The binder covered a stretch of exposed strands and flanking loops on a phage head-tail adapter protein from Staphylococcaceae, where aromatic side chains lay among acidic and polar ones. Every structure and outcome described here was predicted, and binding was never measured.

Target sequence: MFDYMNEYPHTIEYGSIQKVGKYPNQKEGFVATGKVQGFMDTLNSFEQLQFHQMNMTVSRSLFTPYTFKFNPKKTYFKYDDKVYQCVSDLNDQGGMNEVNQTMLQVTNYGQD

The starting design was a 93-residue minibinder: SDELHDALFGVLADPGLSPEEKRRRARAVVARFVRRGLLRRSVAERIERRILRMFERYRDLLEAASGSSPGARSFFVRRFARRVLEAVAEELQ

This is the structural model for those sequences.
């Protein structure tokens, strides 16, 4: 029998950066809004070189279902104790309306 | 059991096979099931036509995936295999 494994293997939190605490001692932190099943990929050497030549720092490539829509300017992702910001728009892979790719850059919000 | 689907998935989801090699081996799987009496020829012909249409539909994506990271290539190849198996299941009904 064919075992239909989860197409998107990673559980990824998404949310925003919010100020917490009382003025004037507020600090910014990641606040989860929900979770999505996605694929958090790493870049190969060729891809890293290409982005470097474009003056872009890209840490990860994120693949999500086409139906998962979000605003890349305001949405952050948390995976494996790291928080990422989007450095690209959602790119429809192959124009097939099945999978979006978004380029991510690690932030310091998930550091301690 | 879904022996046909398992055999096709093993071929289609292999990121080490070119699209043309996947096509050749998938056709051989279908032909083997016909020879074993497990699949009628008329159904096999519909399955083969459906598989060819799926390779054409996904051609550009599969070519782009070959230049991607190993993880992305495997991700897209496995998704492609699942879509083909869904199409094959429709022909078997």
């Amino acid at each position: 029998m064919f075992d239909y494994m989860n197409e998107y293997p990673h559980t990824i939190e998404y949310g925003s950066i919010q100020k917490v605490g009382k003025y004037p001692n507020q600090k910014e932190g990641f606040v989860a809004t929900g979770k999505v099943q996605g694929f958090m990929d790493t870049l190969n050497s060729f891809e890293q070189l290409q982005f470097h030549q474009m003056n872009m720092t890209v840490s990860r490539s994120l693949f999500t279902p086409y139906t998962f829509k979000f605003n890349p300017k305001k949405t952050y992702f948390k995976y494996d104790d790291k928080v990422y910001q989007c450095v690209s728009d959602l790119n429809d892979q192959g124009g097939m309306n099945e999978v979006n790719q978004t380029m991510l850059q690690v932030t310091n919000y998930g550091q301690d | 059991s879904d022996e046909l689907h398992d055999a096709l998935f093993g071929v289609l989801a292999d990121p080490g096979l070119s699209p043309e090699e996947k096509r050749r081996r998938a056709r051989a799987v279908v032909a083997r099931f016909v020879r074993r009496g497990l699949l009628r020829r008329s159904v096999a012909e519909r399955i083969e036509r459906r598989i060819l249409r799926m390779f054409e539909r996904y051609r550009d994506l599969l070519e782009a995936a070959s230049g991607s990271s190993p993880g992305a290539r495997s991700f897209f190849v496995r998704r492609f295999a699942r879509r083909v198996l869904e199409a094959v299941a429709e022909e078997l009904q």

Its fourth helix laid Phe75 and Phe76 against target Phe63 and Val99, and its third helix met target Met96 and Glu98. Each mutant was made from, and compared with, the best design so far, here called the incumbent.

Swapping aspartate 6 to glutamine and serine 69 to leucine gave a weaker predicted binder. Position 6, in the first helix, loosened its contact with target Phe2. Ser69, in the loop before the fourth helix, had hydrogen-bonded to target Asp41, which a leucine side chain cannot do. The pose shifted, and binder Arg57 and Tyr58 lost their polar links to target Glu98.

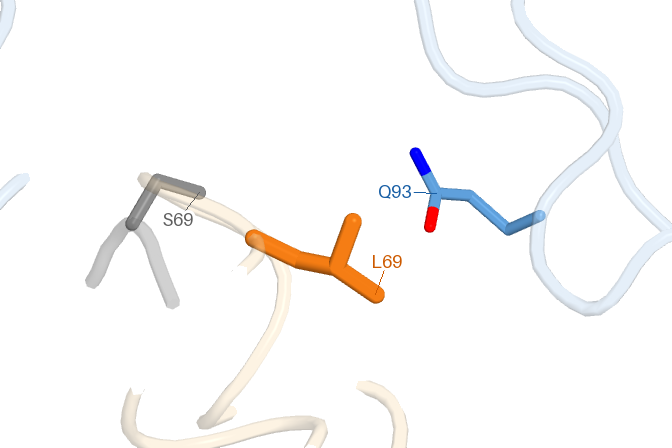
Serine 69 to leucine near target Gln93, with the old binder laid onto the new pose; old side chains are gray, new ones orange and target residues blue. The close-ups each come from a single predicted structure, whose polar contacts are dashed; the text goes by what most predictions agree on, which may be fewer bonds.

Against the incumbent, arginine 57 to methionine, tyrosine 58 to arginine and phenylalanine 76 to tyrosine likely lost heavily on binding. No reliable pose emerged. The first two removed the side chains that had engaged target Glu98, while the third added a hydroxyl beside target Phe63 and Val99, where it may have been poorly accommodated.

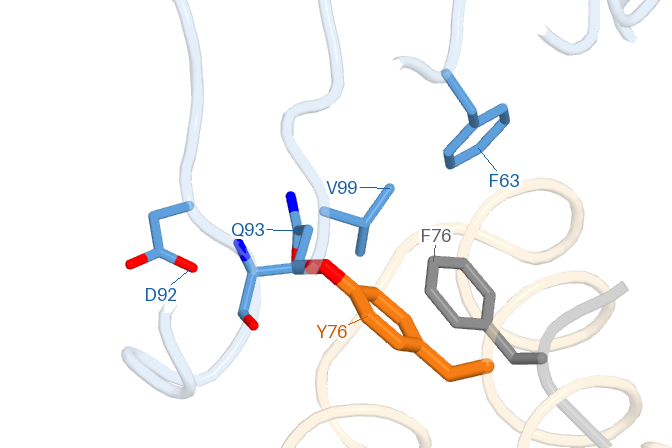
Phenylalanine 76 to tyrosine, with target Phe63, Asp92, Gln93 and Val99.

On the next prediction, aspartate 6 to tyrosine, serine 69 to glycine and arginine 82 to lysine would make binding much weaker. The binder could not be placed with confidence. Glycine lacked the hydroxyl for target Asp41, and lysine kept the charge but not the flat guanidinium of Arg82, which had rested on target Tyr4 and Glu7.

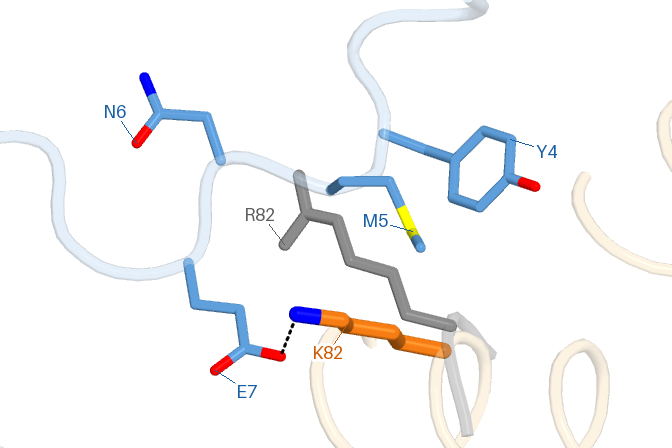
Arginine 82 to lysine, with target Tyr4, Met5, Asn6 and Glu7.

With aspartate 6 to leucine and leucine 61 to tyrosine, the binder was expected to bind far less tightly. Its position was again uncertain. Leu61, in the third helix, had fitted against target Gln93 and Met96, where a ring was perhaps too bulky.

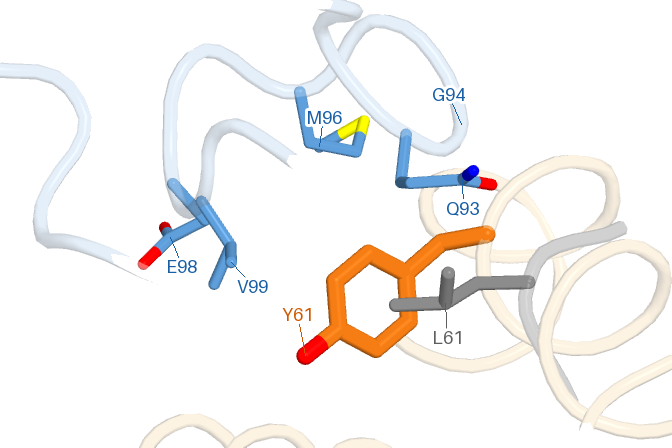
Leucine 61 to tyrosine, with target Gln93, Gly94, Met96, Glu98 and Val99.

Changing serine 69 and arginine 82 both to tyrosine produced a much weaker predicted binder. No dependable complex was modelled. Large rings replaced a small hydrogen-bond donor at target Asp41 and a positive charge near target Glu7, and either could have been responsible.

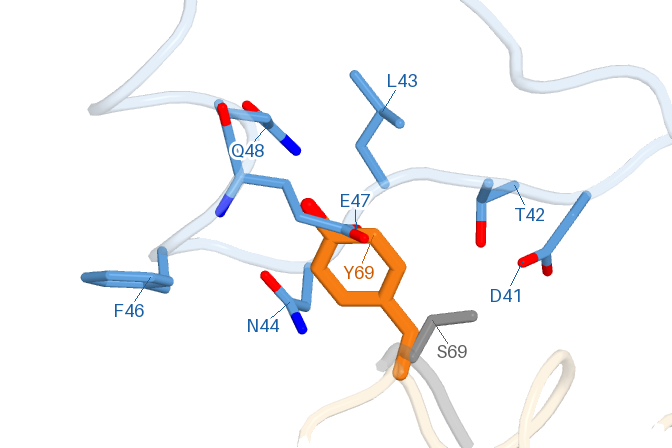
Serine 69 to tyrosine, laid onto the earlier pose, with target Asp41, Thr42, Asn44 and Glu47 among the residues drawn.

Set against the incumbent, aspartate 6 to arginine, arginine 57 to glutamine and serine 68 to lysine likely won on binding. Ser68, in the loop, had only grazed target Asn44. Lysine made a backbone hydrogen bond there, lay across target Phe63 and hydrogen-bonded to target Gln93 and Gln101, a good use of a long chain with a polar tip. Since Arg6 made no lasting contact and Gln57 gave up the salt bridge to target Glu98, the lysine was the probable, though unisolated, source of the gain. This mutant became the incumbent.

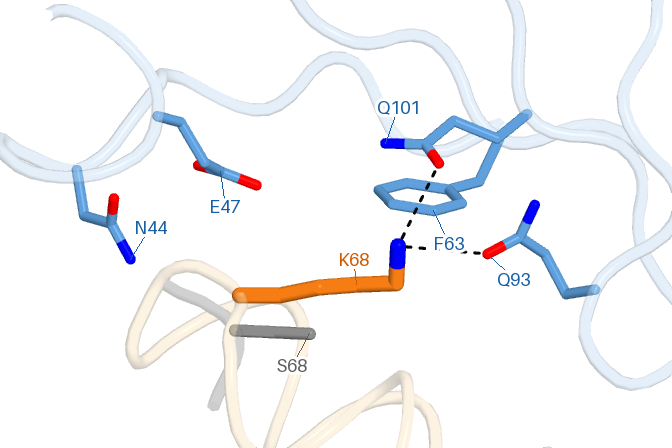
Serine 68 to lysine, with target Asn44, Glu47, Phe63, Gln93 and Gln101.

Phenylalanine 76 to isoleucine and arginine 83 to glutamate would, as modelled, make binding much weaker. No pose was trustworthy. Glutamate put a like charge where Arg83 had paired with target Glu7, and the β-branched isoleucine may have fitted poorly against target Phe63.

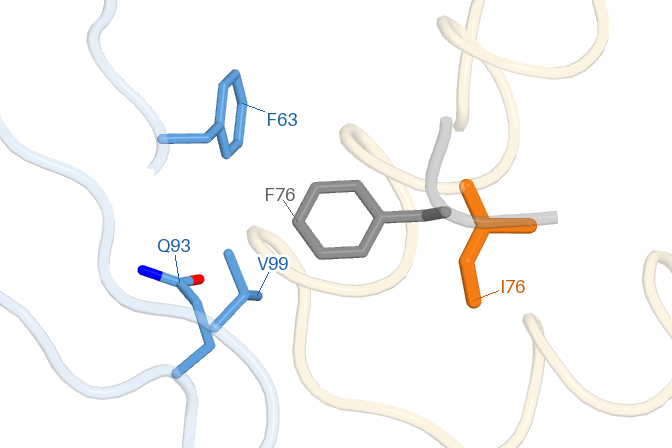
Phenylalanine 76 to isoleucine, with target Phe63, Gln93 and Val99.

With lysine 68 to methionine and glutamate 86 to glycine, binding was expected to be less tight. Methionine, similar in length but without the amine, lost the hydrogen bonds and merely brushed target Gln93. Glycine gave up the contact with target Tyr4 and may also have destabilized the fourth helix.

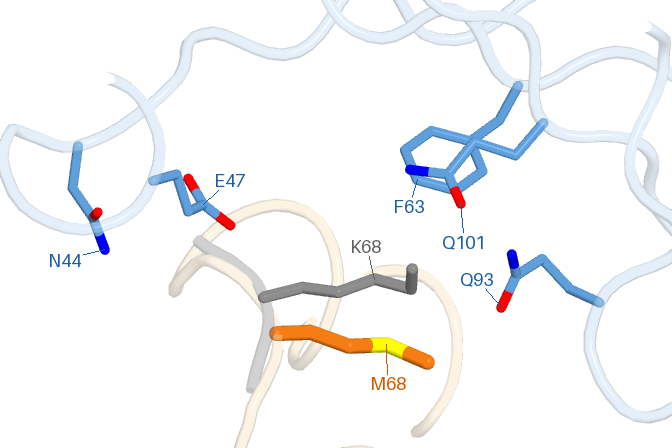
Lysine 68 to methionine, with target Asn44, Glu47, Phe63, Gln93 and Gln101.

Exchanging arginine 82 for isoleucine and arginine 83 for alanine left a weaker predicted binder. Ile82 still touched target Tyr4, but the salt bridges to target Glu7 were gone, suggesting that this acidic edge preferred positive partners.

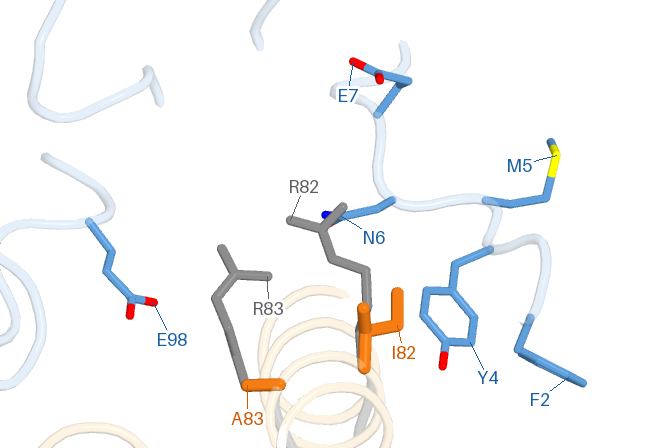
Arginine 82 to isoleucine and arginine 83 to alanine, with target Tyr4, Glu7 and Glu98 among the residues drawn.

Relative to the incumbent, lysine 68 to tyrosine, alanine 72 to glutamate and glutamate 86 to glutamine likely lost by a wide margin. The binder found no convincing placement. Besides removing the amine of Lys68, the mutant replaced the small Ala72, close against target Phe63, with a larger acid that target Asp41 might repel.

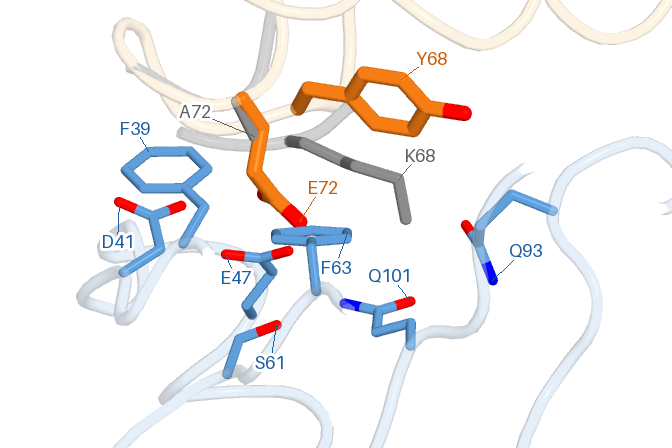
Alanine 72 to glutamate and lysine 68 to tyrosine, laid onto the earlier pose, with target Asp41, Phe63, Gln93 and Gln101 among the residues drawn.

By prediction, arginine 6 to tyrosine, serine 69 to asparagine and alanine 72 to isoleucine would weaken binding greatly. The pose was unresolved. Position 6 had been out of contact, so crowding by the larger residues at 69 and 72, near target Asp41 and Phe63, seemed the likelier cause.

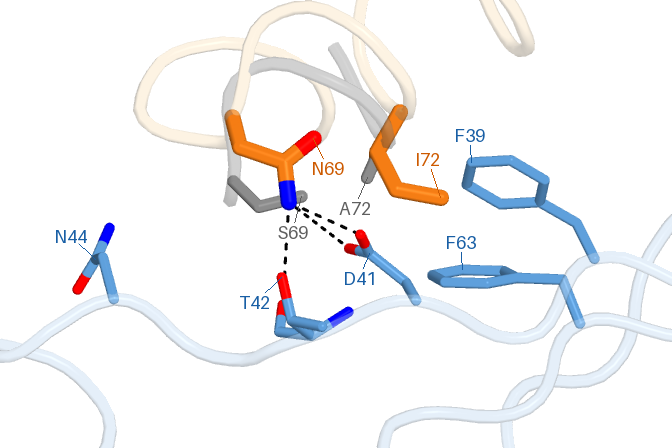
Serine 69 to asparagine and alanine 72 to isoleucine, with target Phe39, Asp41, Thr42, Asn44 and Phe63.

With arginine 79 to alanine, arginine 82 to phenylalanine and arginine 83 to glutamine, the binder was expected to hold far less tightly. It had no credible pose. These fourth-helix arginines had supplied salt bridges to target Glu7 and, from position 79, to target Glu98, and no replacement could do so.

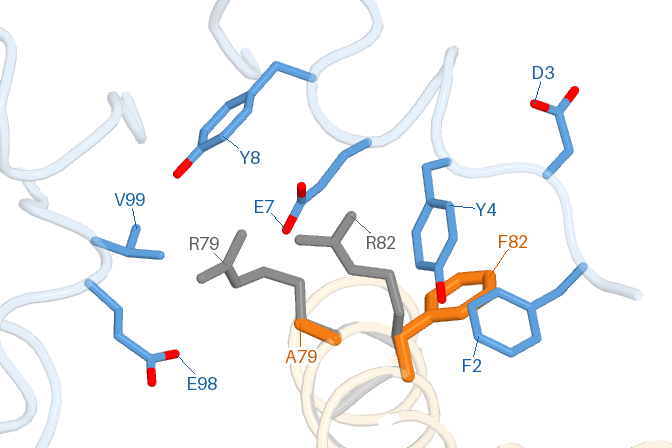
Arginine 79 to alanine and arginine 82 to phenylalanine, laid onto the earlier pose, with target Tyr4, Glu7, Glu98 and Val99 among the residues drawn.

Swapping tyrosine 58 to histidine and glutamate 86 to serine gave a weaker binder in the prediction. Histidine stayed on target Met96 but lost the hydrogen bond to target Glu98, presumably for want of reach. Serine fell away from target Tyr4.

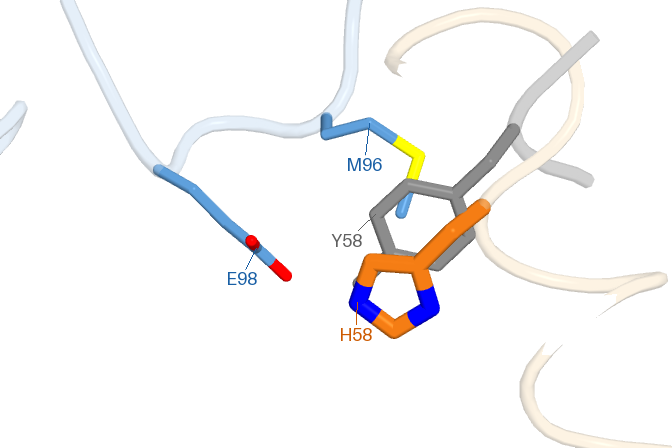
Tyrosine 58 to histidine, with target Met96 and Glu98.

Against the incumbent, tyrosine 58 to asparagine and leucine 61 to isoleucine likely bound much less well. Ile61 still packed on target Met96 and added target Gln93, but Asn58 scarcely reached target Met96 or Glu98, and binder Arg82 and Glu86 left target Tyr4. Losing the tyrosine was the more plausible cause.

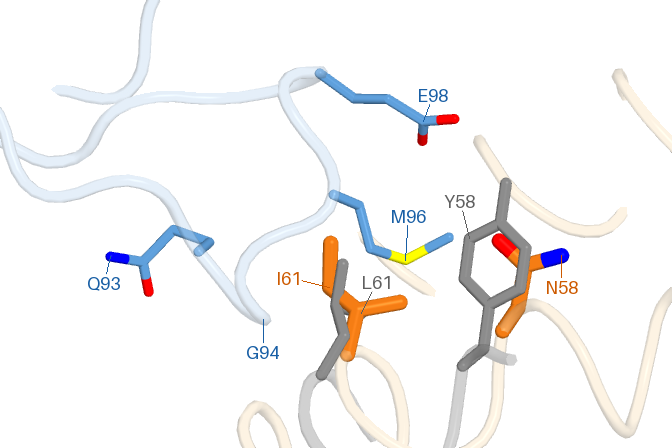
Leucine 61 to isoleucine and tyrosine 58 to asparagine, with target Gln93, Gly94, Met96 and Glu98.

On this prediction, glutamate 63 to arginine and arginine 79 to phenylalanine would make binding stronger. Phe79 traded salt bridges for packing against target Glu7, Glu98 and Val99, and binder Asp60 came to rest on target Gly94. Position 63, in the third helix, made no steady contact before or after, though its new charge may have suited the acidic surface. The contacts did not settle which mattered, and both substitutions were carried forward.

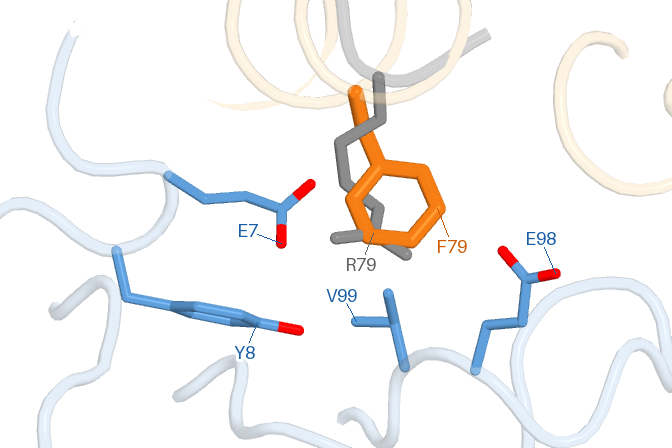
Arginine 79 to phenylalanine, with target Glu7, Tyr8, Glu98 and Val99.

With histidine 5 to glutamine and leucine 85 to valine, the binder was expected to bind about as tightly. Gln5 kept the contact with target Phe2, and position 85 moved from target Tyr4 to Phe2. This rim appeared tolerant, and the incumbent stood.

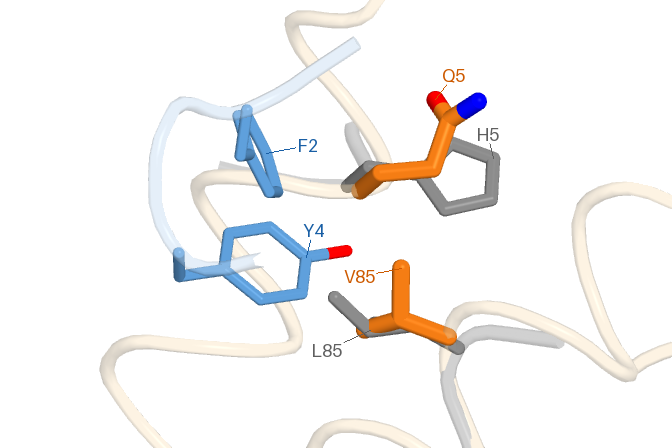
Histidine 5 to glutamine and leucine 85 to valine, with target Phe2 and Tyr4.

Changing serine 1 to methionine, histidine 5 to tyrosine and lysine 68 to alanine yielded a much weaker predicted binder. Position 1 stayed clear of the target, and Tyr5 added a contact with target Met1. Alanine, however, lost everything Lys68 had held, and binder Gly67 lost its backbone bond to target Asn44, again implicating the lysine.

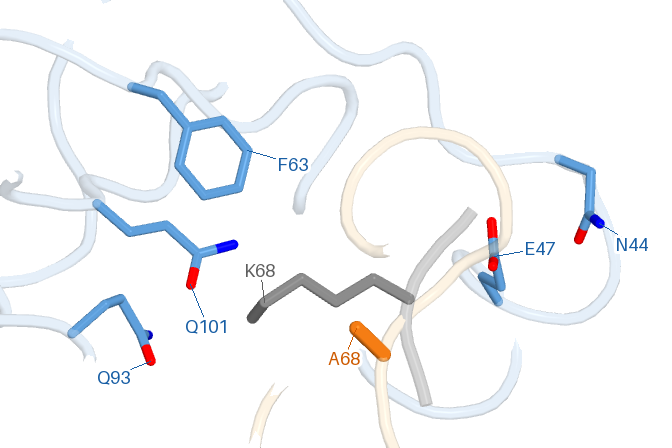
Lysine 68 to alanine, with target Asn44, Glu47, Phe63, Gln93 and Gln101.

Compared with the incumbent, phenylalanine 76 to leucine and phenylalanine 79 to histidine likely won on binding. His79 still packed on target Glu98 and Val99 while hydrogen-bonding to target Glu7 and Glu98, apparently combining the advantages of a ring and a polar side chain. Leu76 kept target Phe63 and Gln93 but released Val99, which binder Phe75 regained. Both substitutions were retained.

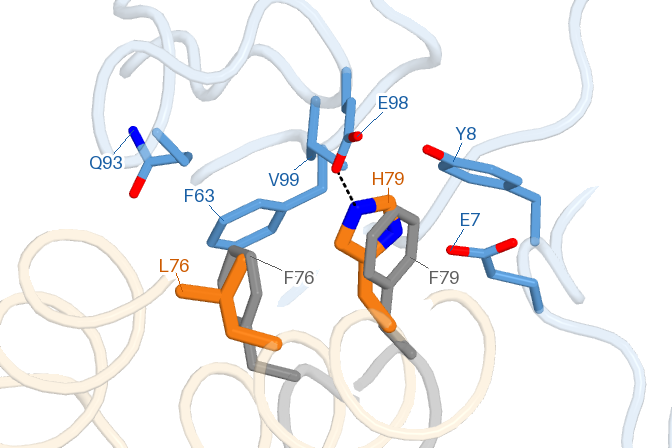
Phenylalanine 79 to histidine and phenylalanine 76 to leucine, with target Glu7, Tyr8, Phe63, Gln93, Glu98 and Val99.

That mutant was the best overall, with a confidently modelled interface and far stronger predicted binding than the start. It differed from the start by Arg6, Gln57, Arg63, Lys68, Leu76 and His79.

Final sequence: SDELHRALFGVLADPGLSPEEKRRRARAVVARFVRRGLLRRSVAERIERRILRMFEQYRDLLRAASGKSPGARSFLVRHFARRVLEAVAEELQ

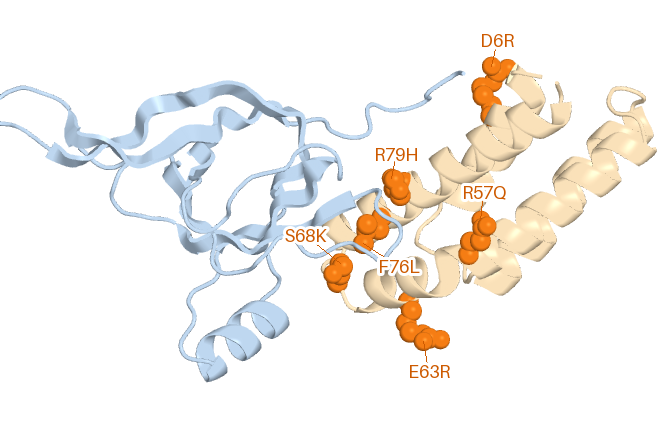
The final complex, with the target pale blue, the binder pale orange and side chains that differ from the start as orange spheres.

Although substitutions were never tested singly, the predictions favored a nonpolar core with well-placed polar groups around it. Binder Phe75, never varied, covered target Tyr8, Phe39, Phe63 and Val99, alongside leucine or phenylalanine at 76. Lys68 reached target Gln93 and Gln101, the small Ser69 and Ala72 sat close to target Asp41, and Tyr58 joined target Met96 to Glu98. The acidic patch of target Asp3, Glu7 and Glu98 was best served by histidine at 79 and arginines at 82 and 83. The predictions argued against bulk at binder positions 61, 69 and 72, shorter residues at 58, loss of the amine at 68, tyrosine or isoleucine at 76, and acids facing the target's carboxylates.